Target, a bacterial Tyr recombinase domain-containing protein: MDVTSLLSPTGFRILSSAEIEELCEAIHSRDPWFEYYLKFALLTGMRRGETLALTWHDVDLWLNREIIVPDPRQPYYRDPKCRRIPIDEILLGILLDLRSPSRWVFQKTGRRMLGSTVSLFFRELSVQTGITVTSERIRMTYAMNRYLQLRPRSRKDWEILQENLGHRDVSTTRNYFQRHLSELPSHSVN

Starting design, a 91-residue minibinder: MSKPEKVKEAMKKAKDKVERVIKKTGKKDSKKRGQHQISQDLILDLQVAYLKGGAEEMIKLIDKELDKIKYKKLRKIFKKLRKELEEVLKE

The predicted pose of the binder on its target:
Amino acid sequence: MDVTSLLSPTGFRILSSAEIEELCEAIHSRDPWFEYYLKFALLTGMRRGETLALTWHDVDLWLNREIIVPDPRQPYYRDPKCRRIPIDEILLGILLDLRSPSRWVFQKTGRRMLGSTVSLFFRELSVQTGITVTSERIRMTYAMNRYLQLRPRSRKDWEILQENLGHRDVSTTRNYFQRHLSELPSHSVN
Amino acid sequence: MSKPEKVKEAMKKAKDKVERVIKKTGKKDSKKRGQHQISQDLILDLQVAYLKGGAEEMIKLIDKELDKIKYKKLRKIFKKLRKELEEVLKE
């Protein structure tokens, strides 16, 4: 199912499966490291700052099979738990391929990747392919795919989405999807 | 318990003990911080080893990396893990 053909009220579109495949092919020919970055971001919905701050101490590949998402603004978050993202088999493969002696999950030549380097690469990729690639579009693609997969009905379902997206309040999550779902077909409420 | 469950339990115990030792020995000494990092890296790499080849691969990794761990309390934890893994493989 190609859910990316739908437009938000602001004209914001998510990436389709075909667009993702085309992007991955173009990345692979230029710099396969960024293919890992793109796939990781699509599978986790992590913000760019969170992704680039991720260390191997934040990752549990077997015992709990999860990523503990770092908060670069609030490293000592006393009351609420850091959000956790389960590691599926595809994400596990990516993480195993990225494992290196560096403390950083996303590194090149032993150095932490800079946000500007990531932004520049995706800007150039967007020109090359004609497919707009930004951190915001990638994260929205993750969010919409999770929404369509989960089909939230109950408060618990909305809390799962809230947790996946790292929103502090459930109302933030609901408002996020209201702004972007007006173009989607309505489903029966009963 | 099954063999995979016994290996997982042994690994959970080792991880918890490493974390407890790190918390109790203080964080001011730069030498101890380096030893803490080596031990934390080994905990993660043991998980990778298990995913690649089970307890046998974990034992090989411990044998390769144990000499890098100079702090006695941390060394004892990994030695005990290694022994438990061997015992599981004998069953």

The site on the target centered on a loop bearing Leu61, Trp62 and Leu63, with Trp56, His57, Leu92, Leu96 and Arg99 nearby. The binder's first helix lay against target Trp62 and Leu63. Its second helix spanned the site, meeting the hydrophobic side chains, the loop backbone and the charge of target Arg99. All structures and binding effects described here were computed, and none was measured.

Step 1 swapped binder Thr25 to Tyr in helix 1 and Gln37 to Glu in helix 2. Thr25 had no consistent contact with the target, and Gln37 only grazed target His57. Predicted binding was essentially unchanged, so the starting design was kept. Neither new side chain engaged the target steadily, which may explain the lack of effect.

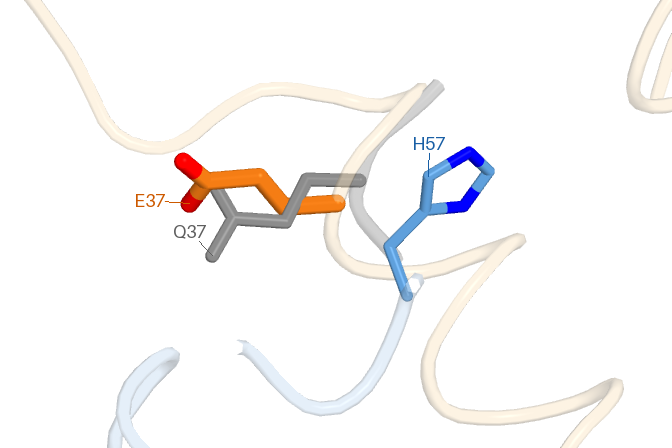
Binder Gln37 to Glu beside target His57, with the old side chain in gray, the new one in orange and the target in blue. Only one of the repeated predictions is pictured each time, with dashes for its possible hydrogen bonds; the description keeps to bonds found in a majority of the models.

Step 2 changed binder Gln47 to His in helix 2. The glutamine had hydrogen-bonded to the backbone of target Leu61, Trp62 and Leu63 while resting against the latter two. The variant underperformed badly in silico and was dropped. It could not be placed on the target with confidence. A glutamine amide can both donate and accept hydrogen bonds at the end of a flexible arm, and a rigid imidazole ring probably could not match that geometry.

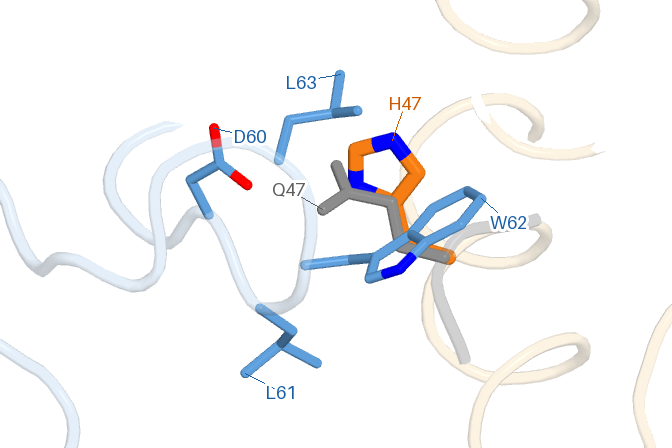
Binder Gln47 to His, with target Asp60, Leu61, Trp62 and Leu63.

In step 3 the swap was binder Lys8 to Glu, at a helix 1 position that lay against target Trp62 and Leu63. Predicted binding was much weaker, and the lysine stayed. Glu8 hardly reached either residue. Binder Gln47 also lost its packing against target Leu63, and binder Leu51 came away from target Trp62 and Leu92. Lysine's long hydrocarbon stem likely served as a hydrophobic surface that the shorter, acidic glutamate could not supply.

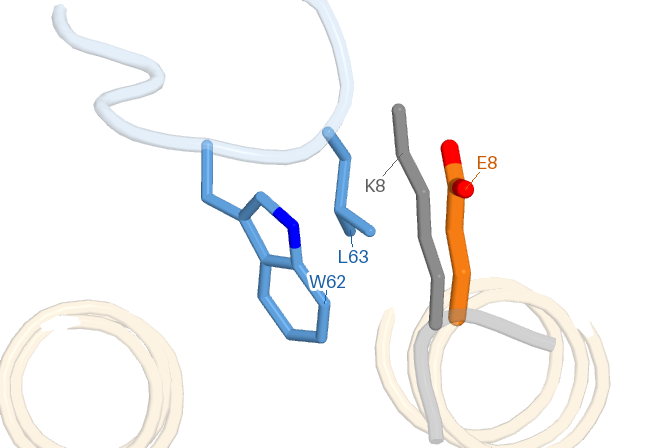
Binder Lys8 to Glu, with target Trp62 and Leu63.

Step 4 paired binder Lys32 to Leu with Gln37 to Glu, both in helix 2. Lys32 had no lasting target contact, while Gln37 brushed target His57. The pair outperformed the starting design in silico and became the best design so far. Leu32 stayed off the interface, Glu37 lightly touched target His57 and Arg103, and binder Val7 lost its packing against target Trp62. Attraction to the arginine or a steadier helix might have helped, but neither swap was tested alone, and Glu37 had brought no gain alongside Tyr25.

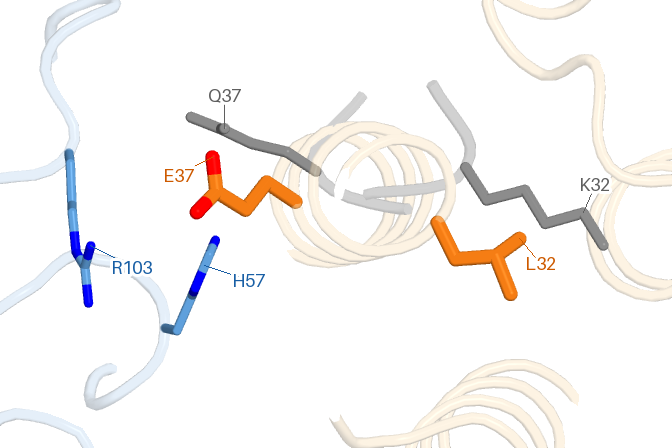
Binder Gln37 to Glu and Lys32 to Leu, with target His57 and Arg103.

Step 5 took binder Glu37 to Ile and Tyr50 to Leu. Glu37 had skimmed target His57 and Arg103, and Tyr50, farther along helix 2, had leaned on target Trp62. The combination was computed to be strongly unfavorable and was set aside. No reliable binding arrangement emerged. Losing the aromatic contact with the tryptophan is a plausible cause, though it could not be separated from losing the charge at binder position 37.

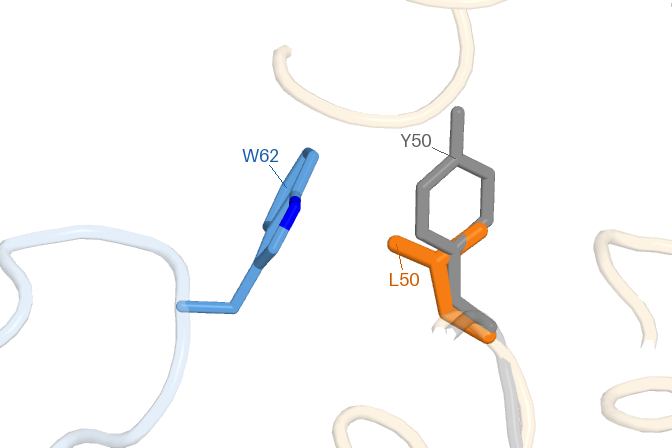
Binder Tyr50 to Leu, with target Trp62.

Step 6 swapped binder Met11 to Phe in helix 1, where the methionine sat against target Trp62 and Leu63. Predicted binding fell sharply, so Met11 was retained. Phe11 touched the same two residues, and binder Val7 regained target Trp62. However, target Leu63 lost its packing with binder Lys15 and Gln47, as well as its backbone hydrogen bond to Gln47. The stiff ring probably pushed the loop away where a flexible methionine had fitted around it.

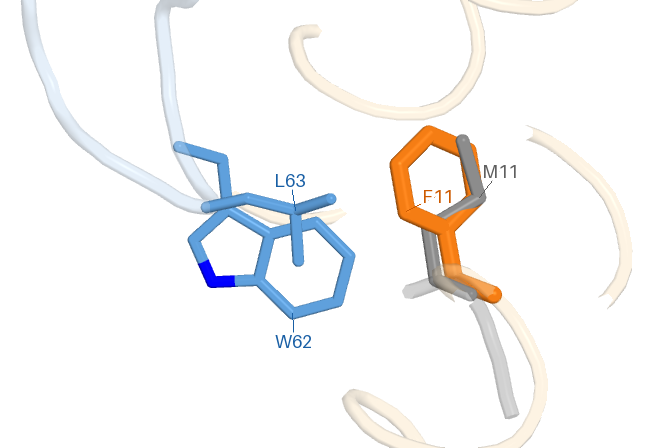
Binder Met11 to Phe, with target Trp62 and Leu63.

Step 7 changed binder Asp45 to Glu, lengthening a helix 2 side chain that formed a salt bridge with target Arg99. This underperformed the best design so far in silico and was not kept. The salt bridge survived, and binder Val7 gained contact with target Trp62, so the contacts did not explain the decline. A longer side chain may cost more freedom to hold in the same bridge.

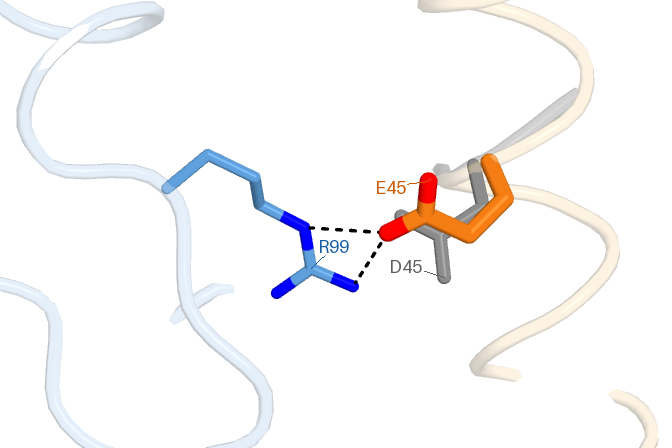
Binder Asp45 to Glu, with target Arg99.

Step 8 swapped binder Asp41 to Glu, one helical turn away, where the aspartate also paired with target Arg99. Predicted binding was weaker, and Asp41 remained. Glu41 preserved the salt bridge, but binder Leu51 no longer rested on target Trp62. Accommodating the extra methylene may have shifted the helix, suggesting that reach mattered here as well as charge.

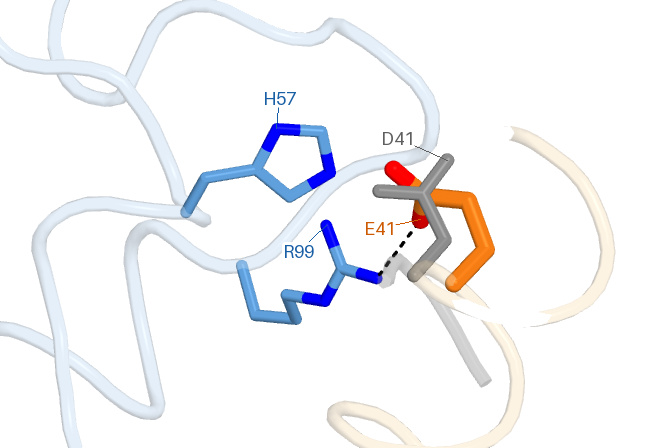
Binder Asp41 to Glu, with target His57 and Arg99.

Step 9 combined binder Gln40 to Asp with Gln47 to His, both in helix 2. Gln40 had lain against target His57 and hydrogen-bonded to it, while Gln47 had held the backbone of target Leu61 through Leu63. The pair was computed to be highly unfavorable and was discarded. The binder's position on the target became uncertain. His47 alone had done the same in step 2, so it probably sufficed here, leaving the effect of Asp40 unknown.

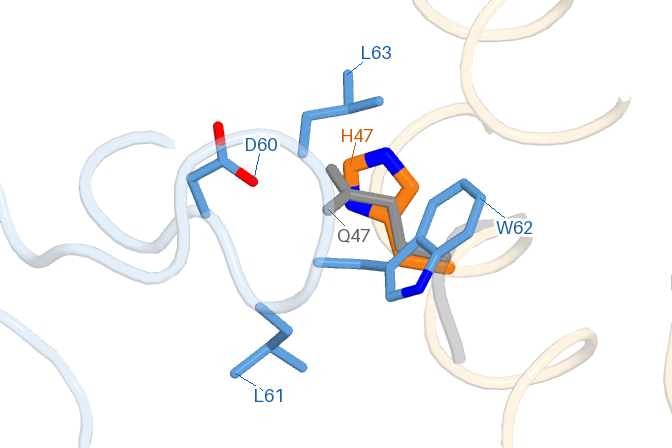
Binder Gln47 to His, beside target Asp60, Leu61, Trp62 and Leu63.

In step 10 the swaps were binder Leu51 to Tyr in helix 2 and Met58 to Tyr in helix 3. Leu51 had nestled against target Leu61 and Trp62, and Met58 had just reached Trp62. The variant underperformed by a wide margin in silico and was dropped. Tyr51 hydrogen-bonded to the backbone of target Leu61 and contacted Leu61, Trp62, Leu92 and Leu96, whereas Tyr58 found no regular partner on the target. Meanwhile, target Leu63 lost its packing with binder Met11 and Gln47 and its hydrogen bond to Gln47. Added bulk from either tyrosine may have tilted the binder off that end of the loop.

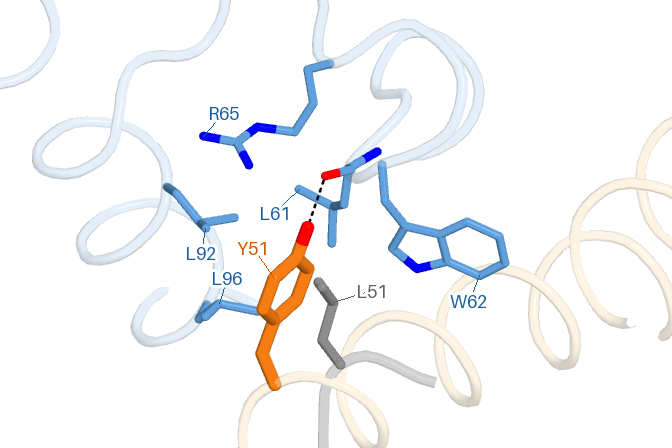
Binder Leu51 to Tyr, with target Leu61, Trp62, Arg65, Leu92 and Leu96.

Step 11 changed binder Gln40 to Leu, replacing a side chain that both touched and hydrogen-bonded to target His57. Predicted binding was stronger, and this became the best design so far. Leu40 still lay against the histidine, without the hydrogen bond. An exposed hydrogen bond competes with water and often adds little, so a nonpolar cover for the ring may have been worth more.

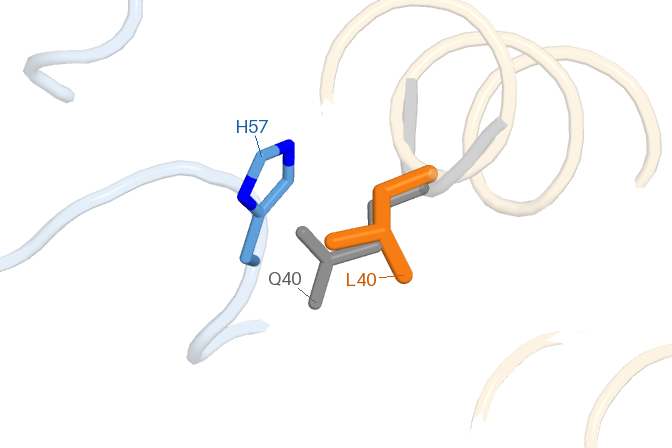
Binder Gln40 to Leu, with target His57.

Step 12 swapped binder Lys12 to Ile in helix 1, where the lysine made only glancing contact with target Leu63. The change was computed to be unfavorable and was not carried forward. Ile12 made fuller contact with that leucine, so the contacts did not account for the result. The lost positive charge, or a branched side chain less suited to the helix, might have been responsible.

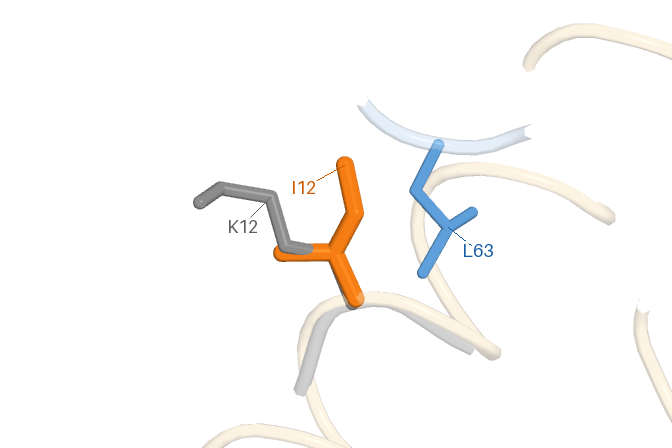
Binder Lys12 to Ile, with target Leu63.

Step 13 took binder Glu37 to Lys and Leu40 to Asp. In the best design so far, both old residues rested against target His57. Predicted binding weakened, and neither swap was kept. Lys37 hydrogen-bonded to the backbone of target Pro101 and Asp40 to target His57, while binder Asp41 lost its own hydrogen bond to that histidine. The new bonds may not have repaid the lost packing, and a positive charge near target Arg103 could also have hurt.

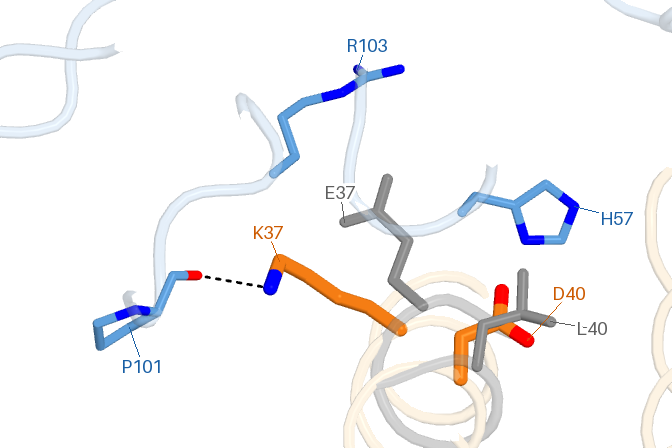
Binder Glu37 to Lys and Leu40 to Asp, with target His57, Pro101 and Arg103.

Step 14 joined binder Val7 to Asn with Lys8 to Glu in helix 1. Val7 had only brushed target Trp62, while Lys8 lay across Trp62 and Leu63. In silico the pair greatly underperformed, and it was rejected. Asn7 remained marginal, and Glu8 packed against target Trp62 alone. Binder Met58 gained contact with that tryptophan, but binder Gln47 lost its packing against target Leu63. The resemblance to step 3 made Glu8 the likelier cause.

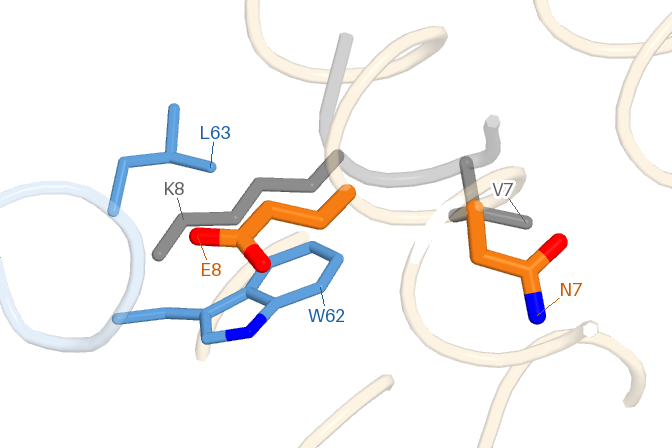
Binder Lys8 to Glu and Val7 to Asn, with target Trp62 and Leu63.

Step 15 changed binder Val48 to Ile in helix 2, where the valine contacted target Leu96. The swap was computed to be favorable and was adopted into the best design so far. Ile48 reached target Leu61 and Arg99 as well as Leu96. The wider contact may have helped, as may isoleucine's somewhat greater tendency to form a helix.

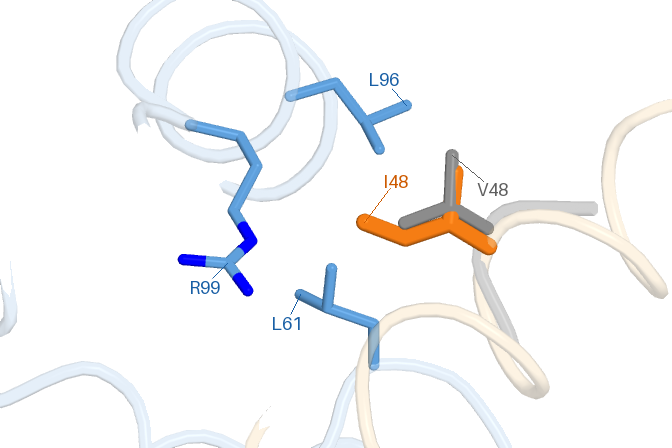
Binder Val48 to Ile, with target Leu61, Leu96 and Arg99.

Step 16 swapped binder Ile48 to Ala, shortening the side chain that met target Leu61, Leu96 and Arg99. Predicted binding was about the same, so Ile48 stayed. Ala48 scarcely reached the two leucines, but binder Leu51 gained contact with target Leu92. That adjustment and alanine's strong helix preference may have offset the lost packing. Size alone could not explain this position, since valine lies between the two and had fared worse than isoleucine.

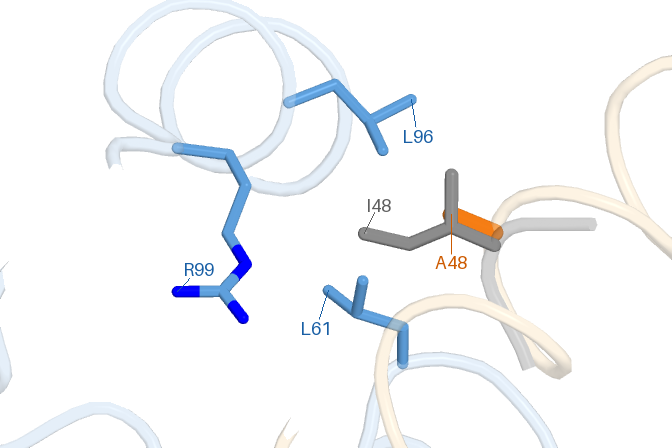
Binder Ile48 to Ala, with target Leu61, Leu96 and Arg99.

The best design overall came from step 15 and carried Lys32 to Leu, Gln37 to Glu, Gln40 to Leu and Val48 to Ile. Its predicted binding was much stronger than that of the starting design, and its interface was modelled with confidence.

Final design: MSKPEKVKEAMKKAKDKVERVIKKTGKKDSKLRGQHEISLDLILDLQIAYLKGGAEEMIKLIDKELDKIKYKKLRKIFKKLRKELEEVLKE

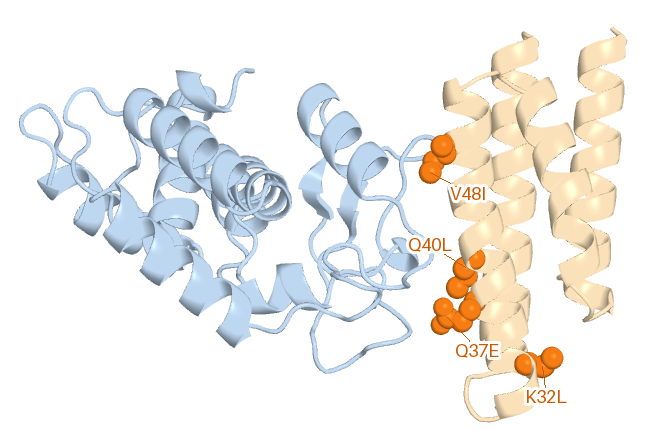
The whole final complex, with the target in pale blue, the binder in pale orange and the side chains that differ from the start as orange spheres.

Taken together, the predictions favored a binder that fitted closely around the target loop from Leu61 to Leu63. Binder Gln47 supplied an amide for the loop backbone, surrounded by the long, flexible side chains of Lys8, Met11 and Lys15, the aromatic Tyr50 and the aliphatic Leu51. Binder Leu44, which was never varied, lay against target Trp56, Leu61 and Arg99. That arginine was best met by short acids at binder positions 41 and 45, while position 48 accepted either isoleucine or alanine. Beside target His57, the predictions favored a nonpolar leucine at binder position 40, accompanied by Glu37, which formed a salt bridge with target Arg103 in the final model.

The single swaps to avoid in the binder, by these predictions, were histidine at 47, phenylalanine at 11, isoleucine at 12 and glutamate at 8, 41 or 45. Leucine at 50, tyrosine at 51, aspartate at 40 and lysine or isoleucine at 37 were suspect, but were seen only in pairs. Extra contacts did not reliably help, and every variant that lost the packing of binder Gln47 against target Leu63 had much weaker predicted binding, whatever it gained elsewhere.